# A nanobody against bacterial thiamin pyrophosphokinase

The surface of bacterial thiamin pyrophosphokinase considered here is a patch of largely hydrophobic β-strands bordered by loops that mix polar and nonpolar residues. The binder was a 125-residue nanobody, numbered sequentially along its chain. The structures and binding effects that follow, however plausible, were computed and not measured.

Target sequence: MPKGQHTVEKDKSYPYISFIPMTDDVELSLAGFKYNLARQMLNIGSTLTISNEIESLQAKVTVHDGLILQIRSTDLN

Starting nanobody: DVQLVESGGGLVQPGGSLRLSCAASGRTSNVLVMGWFRQAPGKAREFVVAIDRSGRTYDAVSLEGRFTISRDNAKNTVYLQINSLRPEDTAVYYCASVSFTDTYVGGMRLLRLYWGQGTLVTVSS

Structure prediction before any mutation:
Amino acid sequence: MPKGQHTVEKDKSYPYISFIPMTDDVELSLAGFKYNLARQMLNIGSTLTISNEIESLQAKVTVHDGLILQIRSTDLN
Amino acid sequence: DVQLVESGGGLVQPGGSLRLSCAASGRTSNVLVMGWFRQAPGKAREFVVAIDRSGRTYDAVSLEGRFTISRDNAKNTVYLQINSLRPEDTAVYYCASVSFTDTYVGGMRLLRLYWGQGTLVTVSS
């Protein structure tokens, strides 16, 4: 995901969503998620991320700076 | 947890090719994504390429397709094929995994990023 605002939607086949910093100095906001962020700074090697969930019909991901990888997953492996 | 061991680094000439390996052990069923980062001298660590459970690959656009990831599920090993090597590709290459842990916060499963020790690739004439 490049810099900018992105809309993401629920996916019943892959209900969990995770955001992995791909650069240092990533600045990220999440709205409409179970765990929201407000201009949170992240670096490569951040030791903990959570498997998040989209709660609203459409959620917003704002990449203020840096590059982030979006990964969808399921508990079923 | 997950342990990662890289191998295959070395000295190569410009225009050459090299294949790196990363063997995963431990709780490998928890691995969601495996991939490669690199860190050139005096620079920040940067993303190279990754592969997820479904076999979908993700690569850095600036690398122009010269870096290919593949996976051997039977060996819990990912490979990085580097072609058309250039002096600017000189770096320590790190294998990385994003893996589920046994820890939950509010019913959400925590993920952790695991790193190998790195393998040095030097491209020099």

Each mutant was made from the reference, meaning the best design up to that point, and compared with it. The starting design could not be placed reliably on the target.

## CDR3 and the target's loops

V105T added a hydroxyl to a CDR3 valine whose contacts were unknown. Computed against the reference, it was about flat for binding and was not kept. Its position on the target remained uncertain.

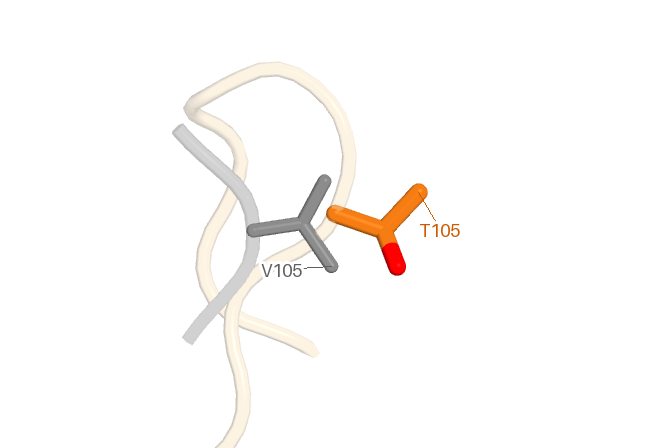
V105T, with the old binder laid onto the new pose, shows the old side chain in gray and the new in orange; target residues, blue in close-ups, are too distant to appear. Dashes in these pictures mark polar contacts in a single prediction; the text counts only contacts that most of the models share.

V98I lengthened another CDR3 valine with no established partners. Relative to the reference, it left the predicted association essentially unchanged and was dropped. Again no dependable pose emerged.

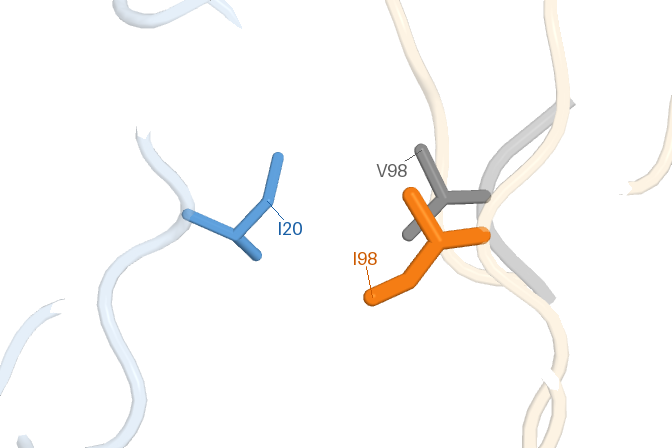
V98I is shown with target Ile20.

M108L replaced a flexible CDR3 methionine, also unplaced, with a branched side chain. This mutant was predicted to bind better and became the reference. Leu108 packed against the target's Lys34, Tyr35, Ile50, Asn52 and Glu53. Leucine has fewer conformations to lose on binding, which may have helped it settle against the tyrosine ring and isoleucine.

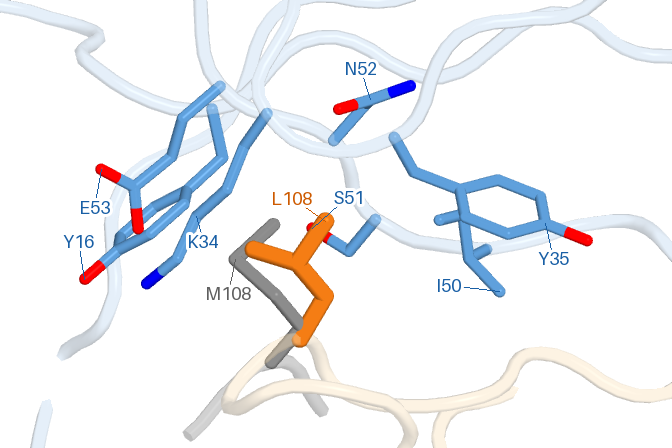
M108L is shown among target Lys34, Tyr35, Ile50, Asn52 and Glu53.

## CDR2, CDR3 and the target's strands

D52K reversed the charge of a CDR2 aspartate that grazed target Ile71. The computed effect on binding was strongly negative, and Asp52 stayed. The mutant had no reliable pose. One faint contact hardly explained so large a loss, though the added length or positive charge may have fitted poorly.

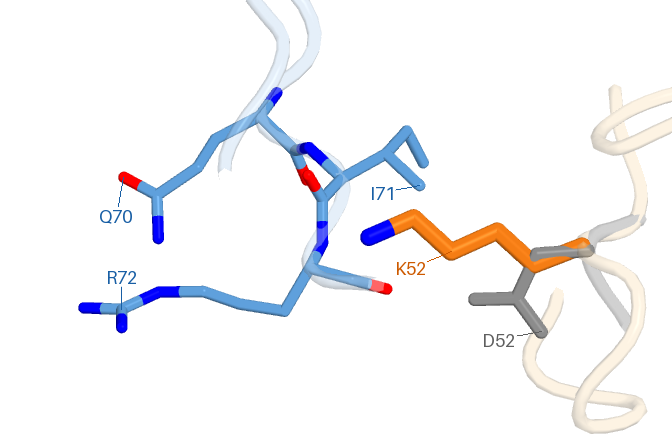
D52K, laid onto the earlier design's pose, is shown with target Gln70, Ile71 and Arg72.

G106S+L108Y+R109M altered three CDR3 residues. Gly106 had no lasting contact, Leu108 sat against target Tyr35 and its neighbors, and Arg109 made a main-chain hydrogen bond with target Ser51. Together the mutations greatly weakened the predicted association and were discarded. The binder could no longer be placed with confidence. Tyrosine may have crowded the leucine's site, but no single mutation could be blamed.

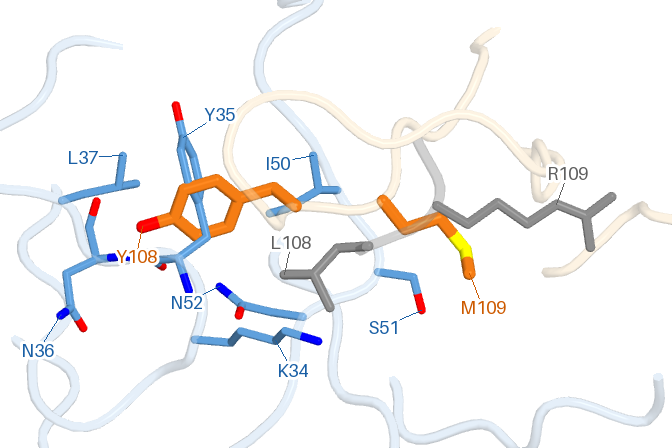
L108Y and R109M, laid onto the earlier design's pose, are shown near target Lys34, Tyr35, Ile50 and Ser51.

Y58H put a smaller, more polar ring in place of CDR2 Tyr58, which rested on target Leu69 and Ile71. The mutant was predicted to bind worse and was set aside. Its pose was uncertain, perhaps because histidine covered that hydrophobic pair less well in this reference.

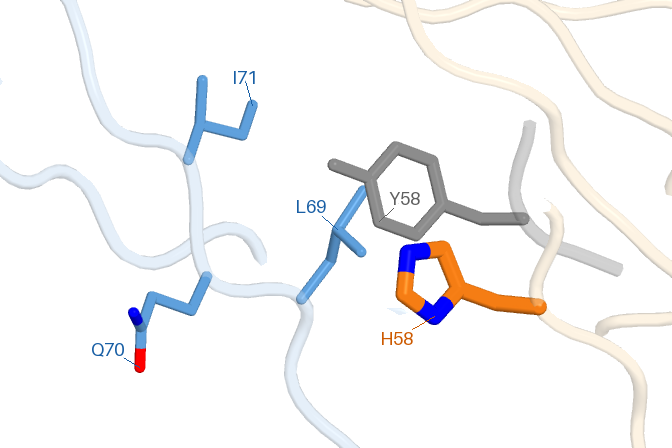
Y58H is shown with target Leu69, Gln70 and Ile71.

Y58L offered the same two target residues an aliphatic side chain. Its computed effect was negative for binding, and it was rejected. No firm pose remained, suggesting that hydrophobicity alone could not replace the tyrosine.

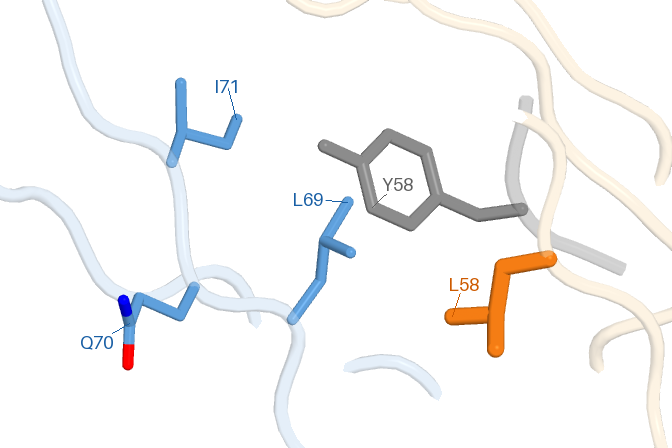
Y58L is shown beside target Leu69, Gln70 and Ile71.

Y58W enlarged the ring lying on target Leu69 and Ile71. It weakened the predicted association, so Tyr58 stayed. This mutant also lacked a reliable pose. With three different replacements doing worse, the reference seemed to depend on tyrosine's particular fit.

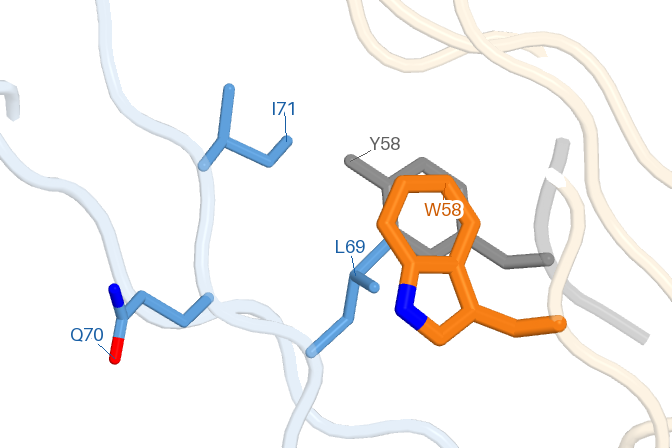
Y58W is shown against target Leu69, Gln70 and Ile71.

R109I put a β-branched hydrophobic residue where the binder's backbone bonded to target Ser51. The mutant was predicted to bind far worse and was dropped. Its placement became uncertain. Isoleucine can make the same main-chain bond, so that contact did not explain the loss; arginine's charge or reach may have mattered.

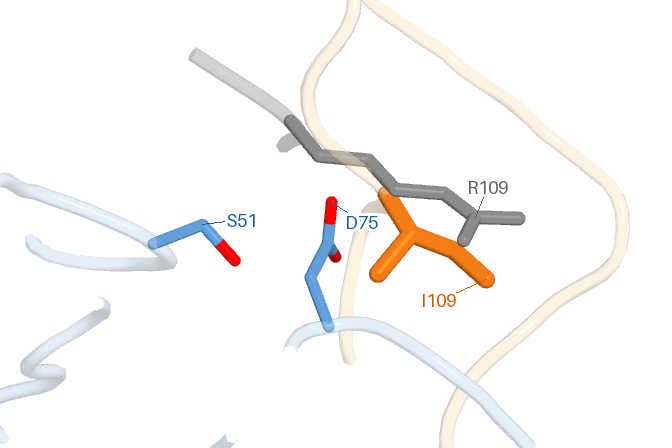
R109I is shown with target Ser51 and Asp75.

V33I+R109K+L110M made three conservative changes. CDR1 Val33 packed on target Ile71, Arg109 bonded to Ser51, and Leu110 brushed the target's Thr47, Thr49 and Ile50. The computed result was negative for binding, and none was kept. There was no dependable pose from which to separate their effects, but retaining a positive charge at 109 had not been enough to protect this combination.

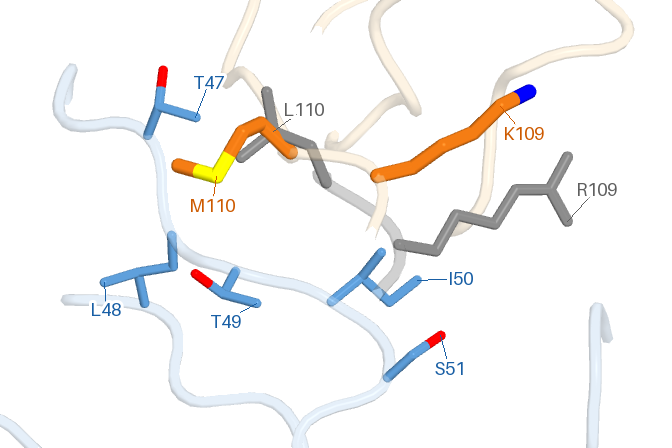
R109K and L110M are shown along target Thr47 to Ser51.

## CDR3 from target Tyr35 to Ile50

L113F introduced an aromatic ring where CDR3 Leu113 touched target Ile44 and Gly45. It greatly strengthened the predicted association and became the reference. Phe113 kept both contacts and also reached target Ile20. Elsewhere, binder Asp52 gained packing on target Ile71 while binder Val33 lost it. The broad nonpolar ring probably bridged the two target isoleucines, Ile20 and Ile44, with glycine leaving it room.

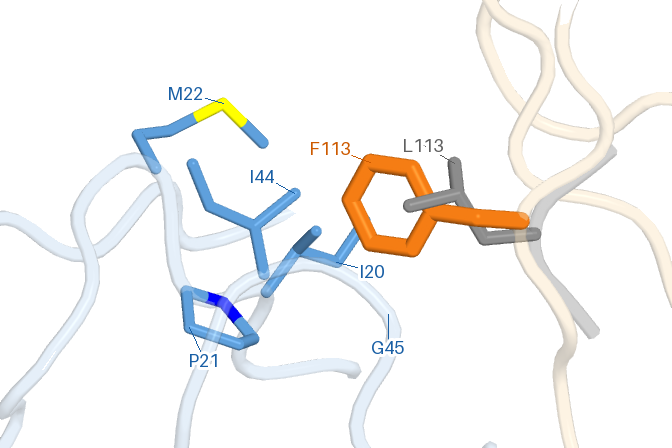
L113F is shown with target Ile20, Ile44 and Gly45.

L111Y enlarged a leucine that packed on target Thr49 and Ile50 and shared a backbone hydrogen bond with Thr49. The mutant was predicted to bind far worse and was rejected. Tyr111 lost those interactions and lay on target Ile20 instead. The binder's Phe100, Val105 and Leu108 lost the target's Ser51, Tyr35 and Lys34, respectively, despite new packing elsewhere on target Met22, Ile71 and Leu76. The bulky ring probably displaced CDR3 from its backbone pairing.

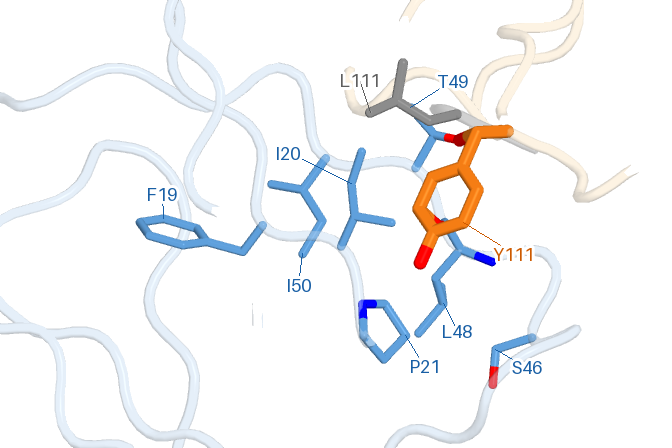
L111Y is shown with target Ile20, Thr49 and Ile50.

L108G removed the side chain nestled among target Lys34, Tyr35, Ile50, Asn52 and Glu53. The computed effect was negative for binding, so Leu108 stayed. Gly108 and Gly106 made backbone hydrogen bonds to target Tyr35, but the leucine's packing vanished, as did binder Val105's contact with that tyrosine. The new bonds apparently could not make up for the lost nonpolar contact.

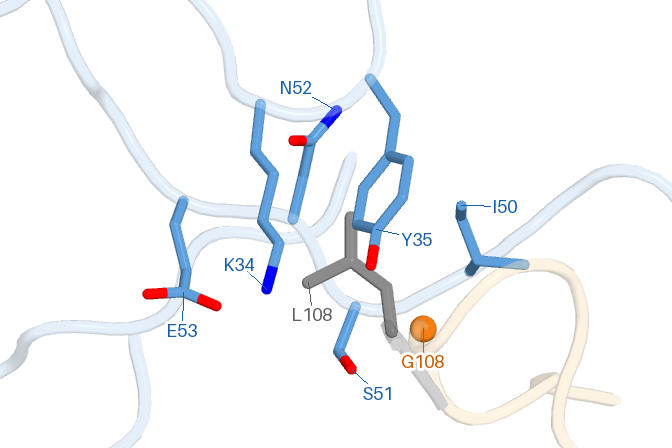
L108G is shown with target Lys34, Tyr35, Ile50, Asn52 and Glu53.

F113H substituted a smaller, polar ring for the one spanning target Ile20, Ile44 and Gly45. It weakened the predicted association and was not kept. His113 retained only Gly45. Taken with the leucine, this suggested that the site needed both reach and hydrophobicity.

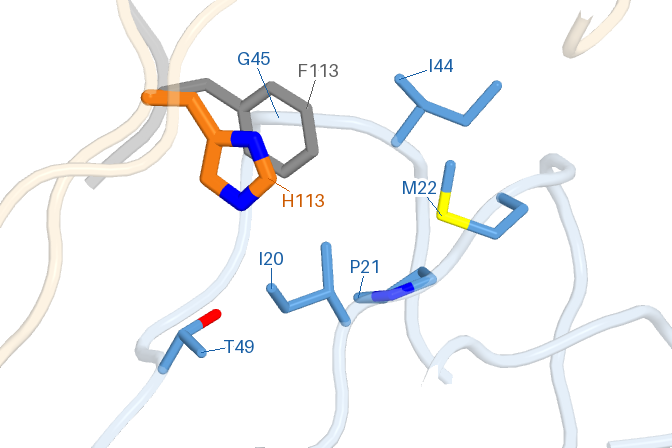
F113H is shown near target Ile20, Ile44 and Gly45.

## Around target Thr47, Ile71 and Ser51

V33L+Y58H+L110K changed all three CDRs. Val33 then grazed target Ile20, Tyr58 lay on target Leu69 and Ile71, and Leu110 packed on target Ile50. The mutant was predicted to bind better, and all three mutations entered the reference. Leu33 lightly touched the target's Ile20, Met22, Leu69 and Ile71, and His58 kept the tyrosine's partners. Lys110 packed on target Thr47 and Ile50 and hydrogen-bonded to the Thr47 backbone.

That bond may have helped, but the credit could not be divided. Y58H alone had done worse in an earlier reference, so either its surroundings now suited it or the other mutations outweighed its cost.

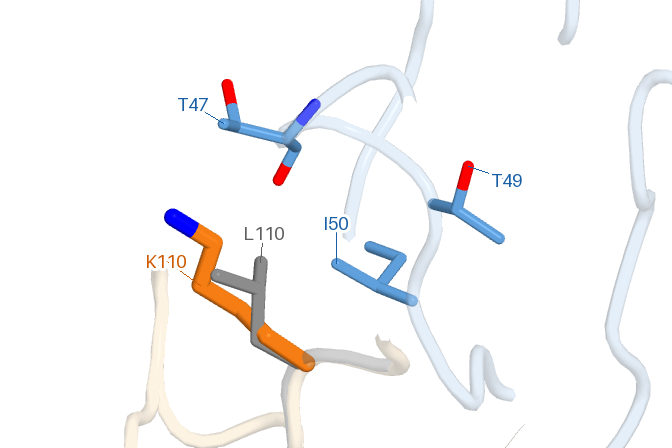
L110K is shown with target Thr47, Thr49 and Ile50.

F100V shrank a CDR3 residue that packed on target Ser51. The computed effect was positive for binding, and it was kept. Val100 packed on target Leu76 instead. In CDR1, Leu32 also met Leu76, Asn30 packed on target Asn77, and Ser29 hydrogen-bonded to the Asn77 backbone, while Lys110 lost its contact with target Ile50. Removing the ring probably let the target's C-terminal end approach CDR1.

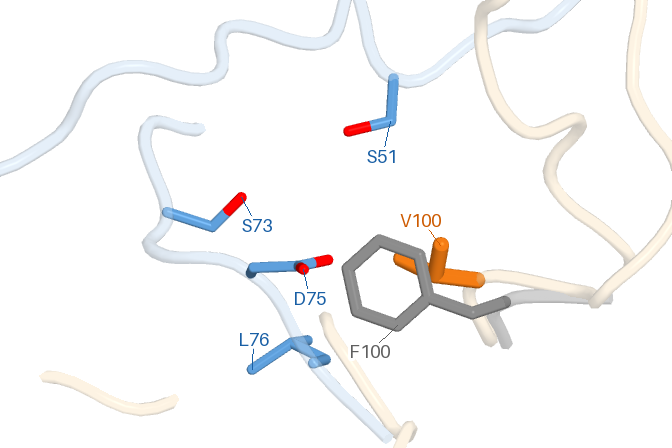
F100V is shown with target Ser51, Ser73, Asp75 and Leu76.

## What the target wants

The best design carried V33L+Y58H+F100V+M108L+L110K+L113F. It had a confidently modelled interface and was predicted to bind far better than the start.

Final nanobody: DVQLVESGGGLVQPGGSLRLSCAASGRTSNVLLMGWFRQAPGKAREFVVAIDRSGRTHDAVSLEGRFTISRDNAKNTVYLQINSLRPEDTAVYYCASVSVTDTYVGGLRKLRFYWGQGTLVTVSS

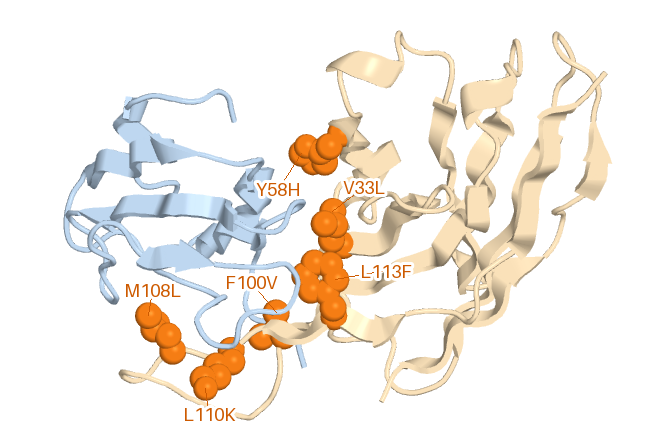
The final complex shows the target in pale blue, the binder in pale orange and side chains that differ from the start as orange spheres.

The predictions favored a CDR3 anchored by well-fitted nonpolar side chains: leucine at 108 against target Tyr35 and Ile50, leucine at 111 on target Thr49 and Ile50, and phenylalanine at 113 across target Ile20, Ile44 and Gly45. Binder residues 109 and 111 paired their backbones with target Ser51 and Thr49. Arg109 also formed a salt bridge with target Asp75 in the final model, a possible reason to keep it. A compact valine at 100 suited target Leu76.

The binder's framework residues Phe37, Phe47 and Trp115 covered further hydrophobic surface, though they were never varied. A ring at 58 covered target Leu69 and Ile71, with histidine accepted only in a later combination.

The predictions argued against lysine at 52, isoleucine at 109, tyrosine at 111, a polar ring at 113 and removal of the side chain at 108. They favored added bulk only where it appeared to reach new hydrophobic surface without disturbing CDR3's backbone pairing.